# Side-chain substitutions in a minibinder for a GspE N-terminal domain-containing protein

The target was a bacterial type II secretion system protein GspE N-terminal domain-containing protein.

Target sequence: MEKAKVLRNLEKLVNRDFGFINAGRIAVVADNKKINTDLIESICLKLKINPVQIKKVDLVKIIDHFKSLDI

Starting minibinder: SSEREDRMLRAGVAMVREEVPIMLRYMRRGRASERELREIRDRLAKIRRFLESFLGYMPSDEARRVLRRTRRARRLAVRLLAAQ

This is the structural model for those sequences.
Amino acid sequence: MEKAKVLRNLEKLVNRDFGFINAGRIAVVADNKKINTDLIESICLKLKINPVQIKKVDLVKIIDHFKSLDI
Amino acid sequence: SSEREDRMLRAGVAMVREEVPIMLRYMRRGRASERELREIRDRLAKIRRFLESFLGYMPSDEARRVLRRTRRARRLAVRLLAAQ
Repeated sequence: MEKAKVLRNLEKLVNRDFGFINAGRIAVVADNKKINTDLIESICLKLKINPVQIKKVDLVKIIDHFKSLDI
Repeated sequence: SSEREDRMLRAGVAMVREEVPIMLRYMRRGRASERELREIRDRLAKIRRFLESFLGYMPSDEARRVLRRTRRARRLAVRLLAAQ
């Protein structure tokens, strides 16, 4: 699995024009079988982020969390 | 439609397939505010229109399944708003 590619995909998403995004969309953008919607939702809950309405600042926190994971 | 456009439409189906369960689970937890429920209802309506248009363009068992789930999820949002 290529962690660097996942991070590139998610960082591109941070730079797009959006108000809110859903955890399911993040999983699709990550394009990685291990980084699925259930994992992203669980990270959101742990970080007290609303998985239906993820803001840019929240997405940055999610990306930072992924940098610390051994995936 | 071009091959590129078809890939974009199928990617859209995949995105909404993954989004709908998140909204459904959030509503079922019972913590969604009235504003959040209206936003979810409205997003599900947009998802419904996208899937209906997609199915008018090409048949897809996946899009039909997601559409059924989307309609069900939107009905829940409407019921919860009515109970406010």

The structures and binding effects described here may be plausible, but all were computed and none was measured.

## Round 1: E18I, I22E and R31E

On binder helix 1, E18 lay against target G24 and V28 and hydrogen-bonded to T37, while I22 touched target N22, A23, T37, E41, P51 and V52. Binder R31, in a loop, had no lasting contact. With E18I, I22E and R31E, predicted affinity was far lower than for the starting design, which remained the reference, the best design so far. No reliable complex emerged. Burying a carboxylate near target E41 was a plausible cause, though it was not tested alone.

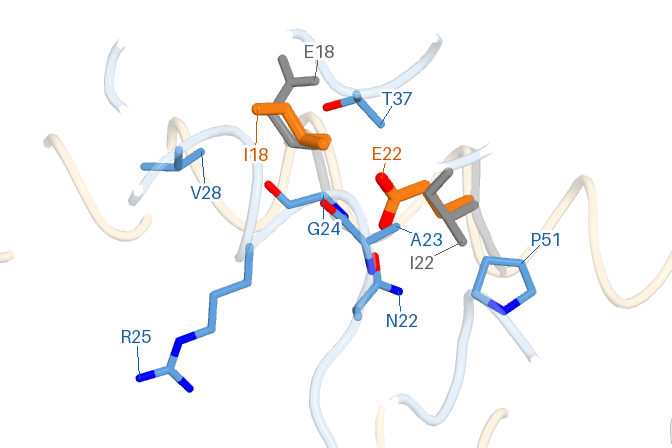
I22E and E18I are overlaid on the reference pose near target G24, V28, T37 and P51, with old side chains gray, new ones orange and target residues blue. These views use one predicted model apiece and draw its polar contacts as dashes; the text counts only contacts that most of the models share.

## Round 2: E19Q, R25K and E39R

Binder E19 touched target N22 and R25, with a backbone hydrogen bond to N22. The binder's own R25 formed salt bridges with target D38 and E41, and E39, on helix 2, hydrogen-bonded to target Q53. The variant carrying E19Q, R25K and E39R was predicted to bind far worse and could not be placed with confidence. Added positive charge or lysine's shorter reach may have upset the polar pairings.

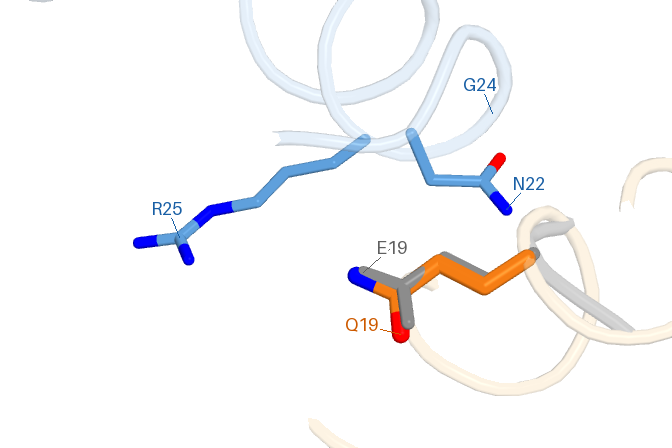
E19Q is overlaid on the reference pose beside target N22, G24 and R25.

## Round 3: P21R

P21R replaced a helix 1 proline that made no persistent contact with the target. It was predicted to be severely damaging, and the binding mode became uncertain. Lost contacts could not explain this; the proline may instead have shaped the helix that presented its neighbors.

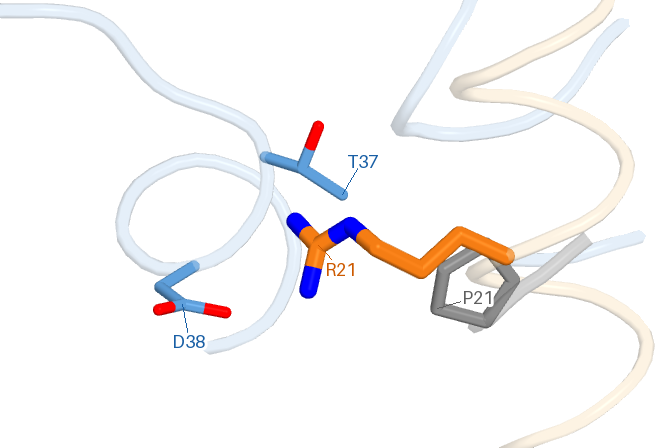
P21R is shown with target T37 and D38.

## Round 4: E18H, R25A and E36S

E18H changed the binder's hydrogen-bond partner for target T37, R25A removed the arginine bridging target D38 and E41, and E36S shortened a helix 2 residue hydrogen-bonded to target N50. Predicted affinity was much lower, with no dependable pose. Alanine cannot form salt bridges, which offered one explanation, although the other substitutions may have contributed.

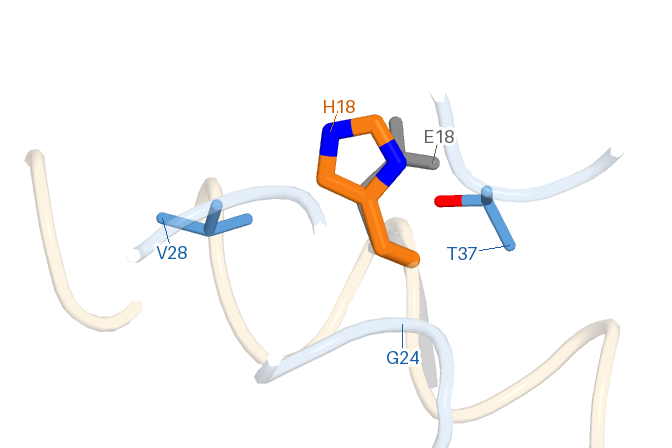
E18H is superimposed on the reference pose near target G24, V28 and T37.

## Round 5: I22S, Y26R and E36Q

Binder I22 sat at the center of the interface, Y26 rested on target N50 and V52, and both Y26 and E36 hydrogen-bonded to that asparagine. Together, I22S, Y26R and E36Q were predicted to be highly damaging. The new contacts could not be assigned, but exchanging isoleucine and tyrosine for more polar residues probably stripped nonpolar cover from target V52.

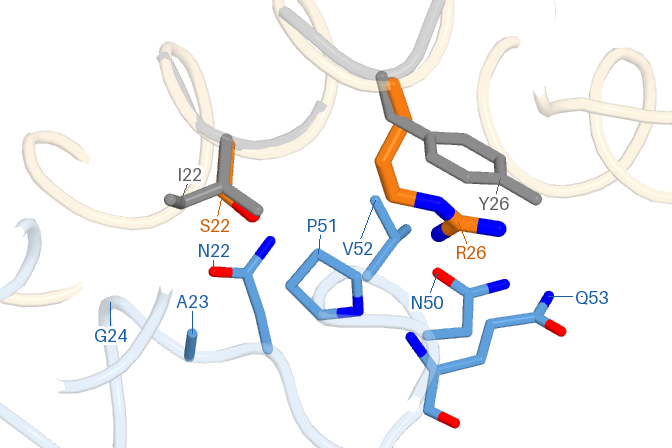
I22S and Y26R are overlaid on the reference pose near target N22, N50, P51 and V52.

## Round 6: M15K, E36S and E39Q

On helix 1, binder M15 leaned against target R25 and V28, while binder E36 and E39 hydrogen-bonded to target N50 and Q53, respectively. After M15K, E36S and E39Q, the design was predicted to bind much worse and lacked a convincing pose. Lysine may have been a poor neighbor for a positive arginine and a nonpolar valine.

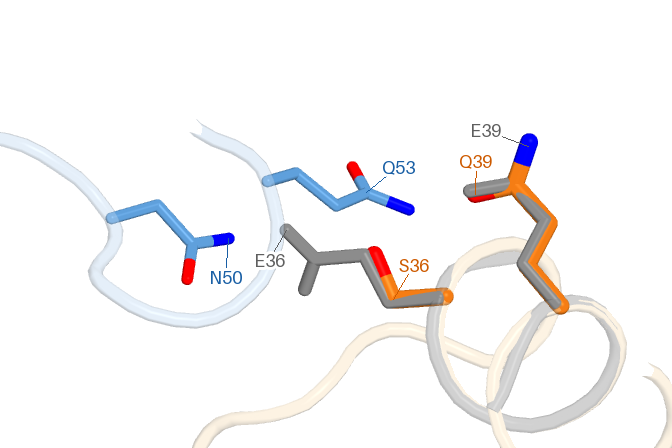
E39Q and E36S are laid onto the reference pose beside target N50 and Q53.

## Round 7: M15F, R29N and E36Q

M15F put a ring where the binder's methionine met target R25 and V28. R29N shortened a helix 1 arginine that paired with target E41 and touched L45, and E36Q neutralized the partner of target N50. Predicted affinity was far lower. Without a trustworthy complex, the loss could not be traced to any one substitution.

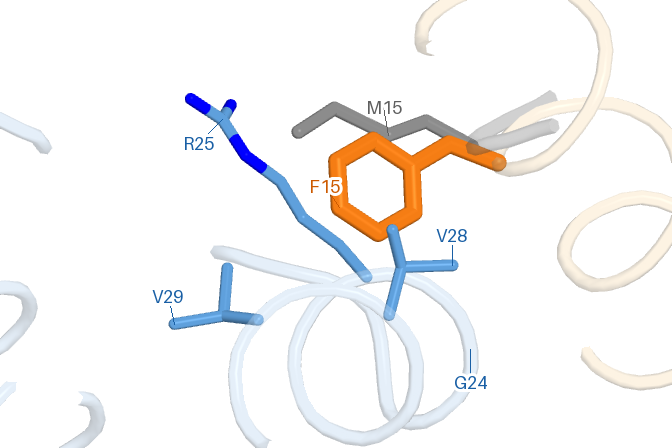
M15F is overlaid on the reference pose among target G24, R25, V28 and V29.

## Round 8: R4E, E18I and R29N

Binder R4, early in helix 1, had no stable target contact, whereas E18 hydrogen-bonded to target T37 and binder R29 paired with target E41. The combination of R4E, E18I and R29N was predicted to be severely damaging, and no clear binding mode was found. A poor fit of the branched isoleucine or the reduced positive charge could have been responsible.

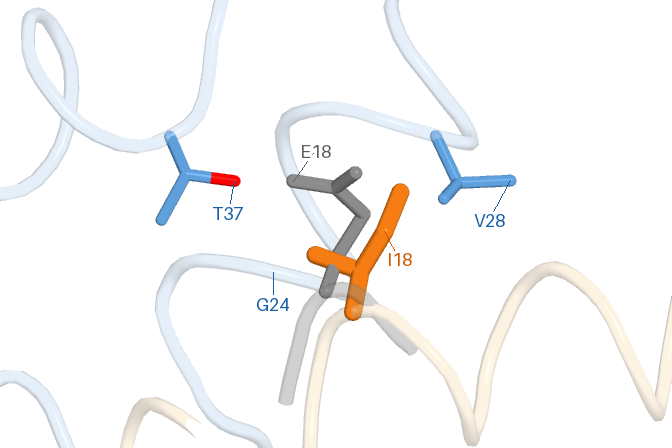
E18I is shown with target G24, V28 and T37.

## Round 9: R25K, Y26H and E36Y

R25K altered the binder's link to target D38 and E41, while Y26H and E36Y replaced its hydrogen-bond partners for target N50. This variant was predicted to bind far worse, and its position on the target was unresolved. Lysine preserved the charge, so side-chain shape and hydrogen-bond geometry at any of these sites may have mattered.

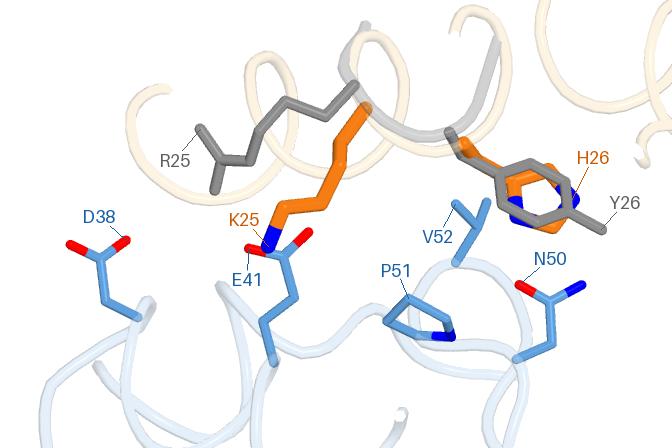
R25K and Y26H are superimposed on the reference pose near target D38, E41, N50 and V52.

## Round 10: A14F

A14F enlarged a helix 1 alanine that only grazed target V28. Predicted affinity was much lower, leaving the starting design as the reference. No reliable pose was obtained, possibly because the ring could not be accommodated among the existing side chains.

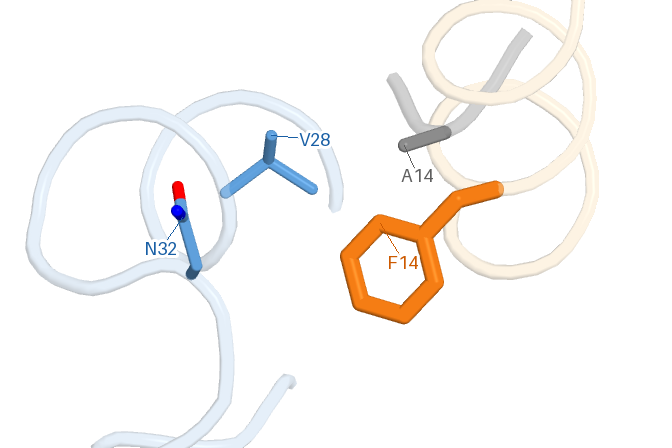
A14F is shown beside target V28 and N32.

## Round 11: A14F, E18A and I22V

A14F, at the edge of target V28, was now combined with E18A and I22V. These shortened the binder glutamate touching target G24, V28 and T37 and the central isoleucine spanning target N22 to V52. The set was predicted to be strongly advantageous and became the reference.

Binder F14 settled against target V28, A18 kept only target G24, and V22 retained the isoleucine's partners except T37. Binder Y26 gained contact with target P51, while binder R29 lost its salt bridge to target E41. Since A14F alone had been damaging in the predictions, context mattered. Positions 14, 18 and 22 lay on successive helical turns, so the smaller residues may have made room for the ring, though no substitution could be credited individually.

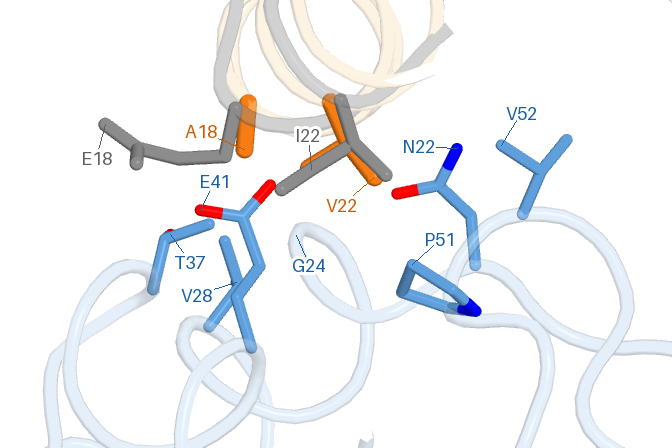
I22V and E18A are shown among target N22, G24, V28, T37, E41, P51 and V52.

## Round 12: P21R

P21R was tried in the new reference, where the proline still had no steady target partner. The variant was predicted to bind far worse and gave no credible pose. The same result in both backgrounds suggested a structural role for proline, or a poor fit for arginine.

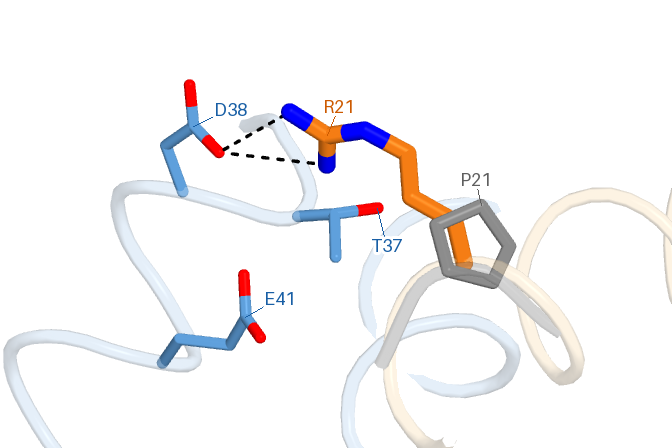
P21R is shown near target T37, D38 and E41.

## Round 13: R35Q

On helix 2, binder R35 only brushed target Q53. R35Q was predicted to be tolerated, with essentially no change, and was not carried forward. Glutamine made no lasting contact, suggesting that the arginine had contributed little.

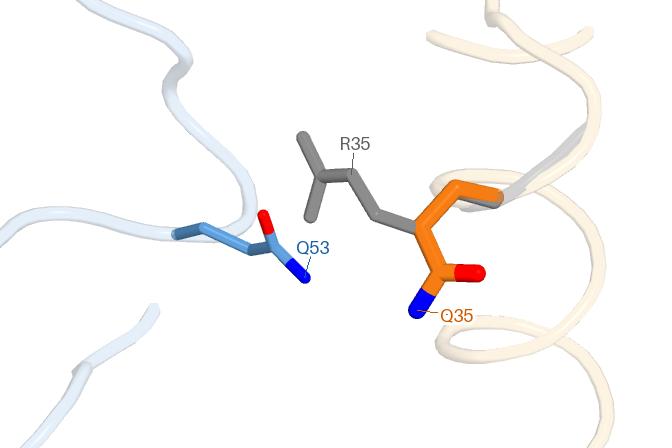
R35Q is shown beside target Q53.

## Round 14: G12E

G12E added an acidic side chain where a helix 1 glycine had made no consistent target contact. Predicted affinity was far higher, and this design became the reference. Binder E12 formed a salt bridge with target R25, and binder R29 came against target L45. The new charge pair was the likely reason, perhaps helped by glutamate's greater tendency to form helices.

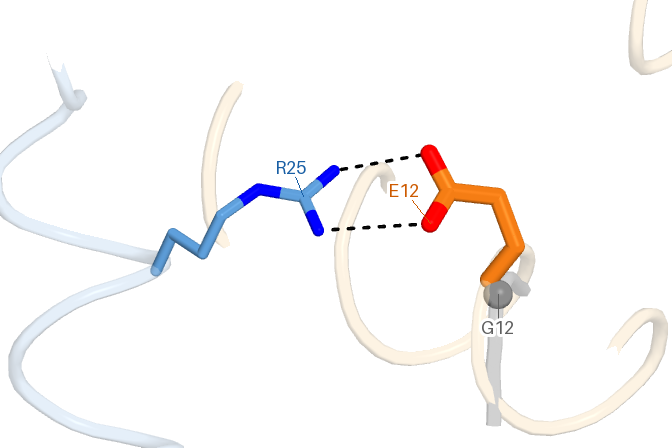
G12E is shown with target R25.

## Round 15: V22F, Y26A and E36Q

Binder V22 touched target N22, A23, E41, P51 and V52, binder Y26 covered target N50 through V52, and E36 hydrogen-bonded to N50. With V22F, Y26A and E36Q, the design was predicted to bind worse and was not kept.

F22 additionally reached target G24 and T37, and Q36 held N50 while touching V52, but A26 had no steady partner. Binder A18 and M23 lost contact with target G24 and V52, respectively, although polar links appeared, including binder R29 to target E41. The missing tyrosine, or displacement by the larger F22, may have outweighed the added contacts.

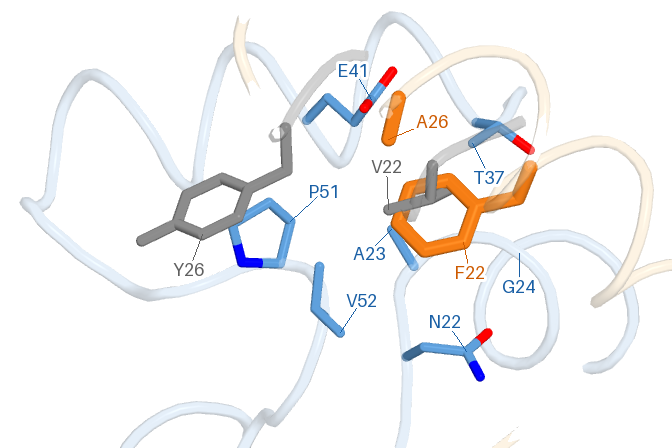
V22F and Y26A are shown with target N22, G24, T37, E41, P51 and V52.

## Round 16: Y26N

Y26N changed only the binder tyrosine lying across target N50, P51 and V52. Predicted affinity was lower, so the reference stood. Asparagine reached only V52, and binder R29 lost contact with target L45. The broad aromatic ring apparently covered this loop better than a small amide could.

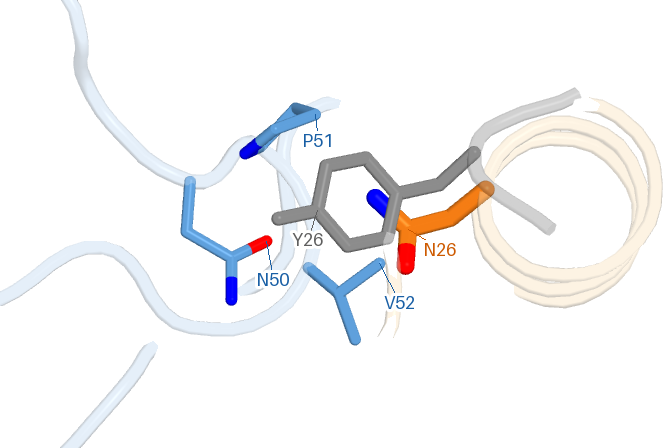
Y26N is shown against target N50, P51 and V52.

## Round 17: E36Q, E39N and I40V

On helix 2, binder E36 and E39 hydrogen-bonded to target N50 and Q53, and I40 touched target V52. E36Q, E39N and I40V were together predicted to be tolerated, leaving the reference unchanged. N39 kept the bond to Q53, whereas Q36 and V40 only skimmed their partners. Binder Y26 gained a hydrogen bond to target N50, and R29 lost target L45. The acidic charges at these sites seemed dispensable.

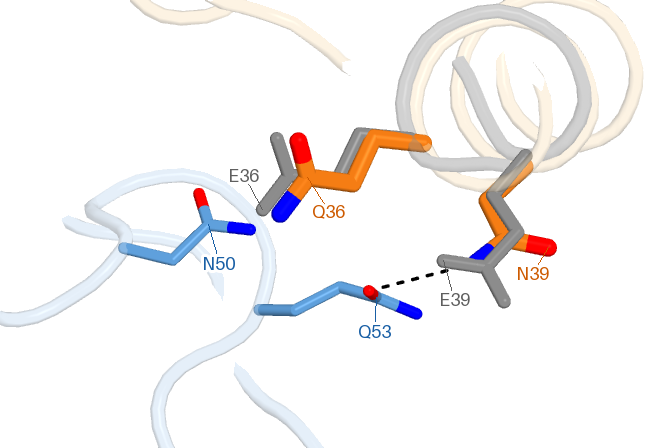
E39N and E36Q are shown beside target N50 and Q53.

## Round 18: M15Y

M15Y replaced the binder methionine resting on target R25 and V28. Predicted affinity was about the same, and methionine was retained. Tyrosine kept those contacts and extended to target V29, suggesting that the site had room for a ring but gained little from it.

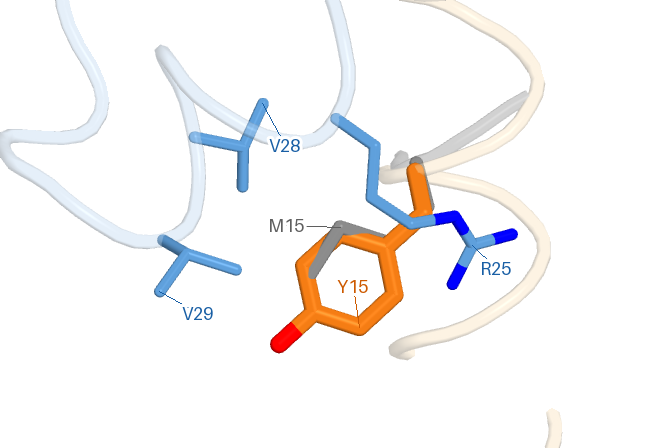
M15Y is shown with target R25, V28 and V29.

## The final design and what the predictions favored

The best design came from round 14. It carried G12E, A14F, E18A and I22V, had a confidently modelled interface, and was predicted to bind far better than the start.

Final sequence: SSEREDRMLRAEVFMVRAEVPVMLRYMRRGRASERELREIRDRLAKIRRFLESFLGYMPSDEARRVLRRTRRARRLAVRLLAAQ

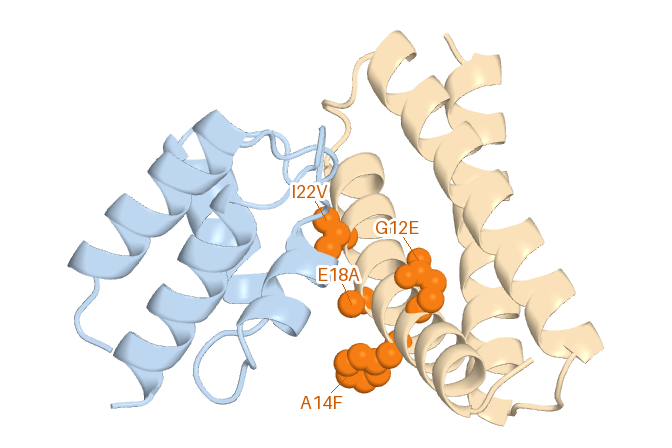
The final complex is shown with the target pale blue, the binder pale orange and side chains that differ from the start as orange spheres.

The predictions favored an interface carried mainly by binder helix 1. Its nonpolar face set F14 and M15 against target V28, a small A18 against target G24, a compact V22 at the center, and M23 and an aromatic Y26 against the target loop around V52. Complementary charges flanked this face: binder E12 and E19 paired with target R25, and binder R25 with target D38 and E41. Helix 2 accepted conservative changes at positions 36, 39 and 40. Its R43 remained near the like-charged target R25, an untested possible weakness.

The predictions disfavored arginine in place of binder P21, a small residue at position 26, and phenylalanine at 14 without the accompanying smaller residues at 18 and 22. Polar residues at 22, lysine at 15 and replacement of binder R25 also appeared best avoided, although that evidence came only from combined substitutions.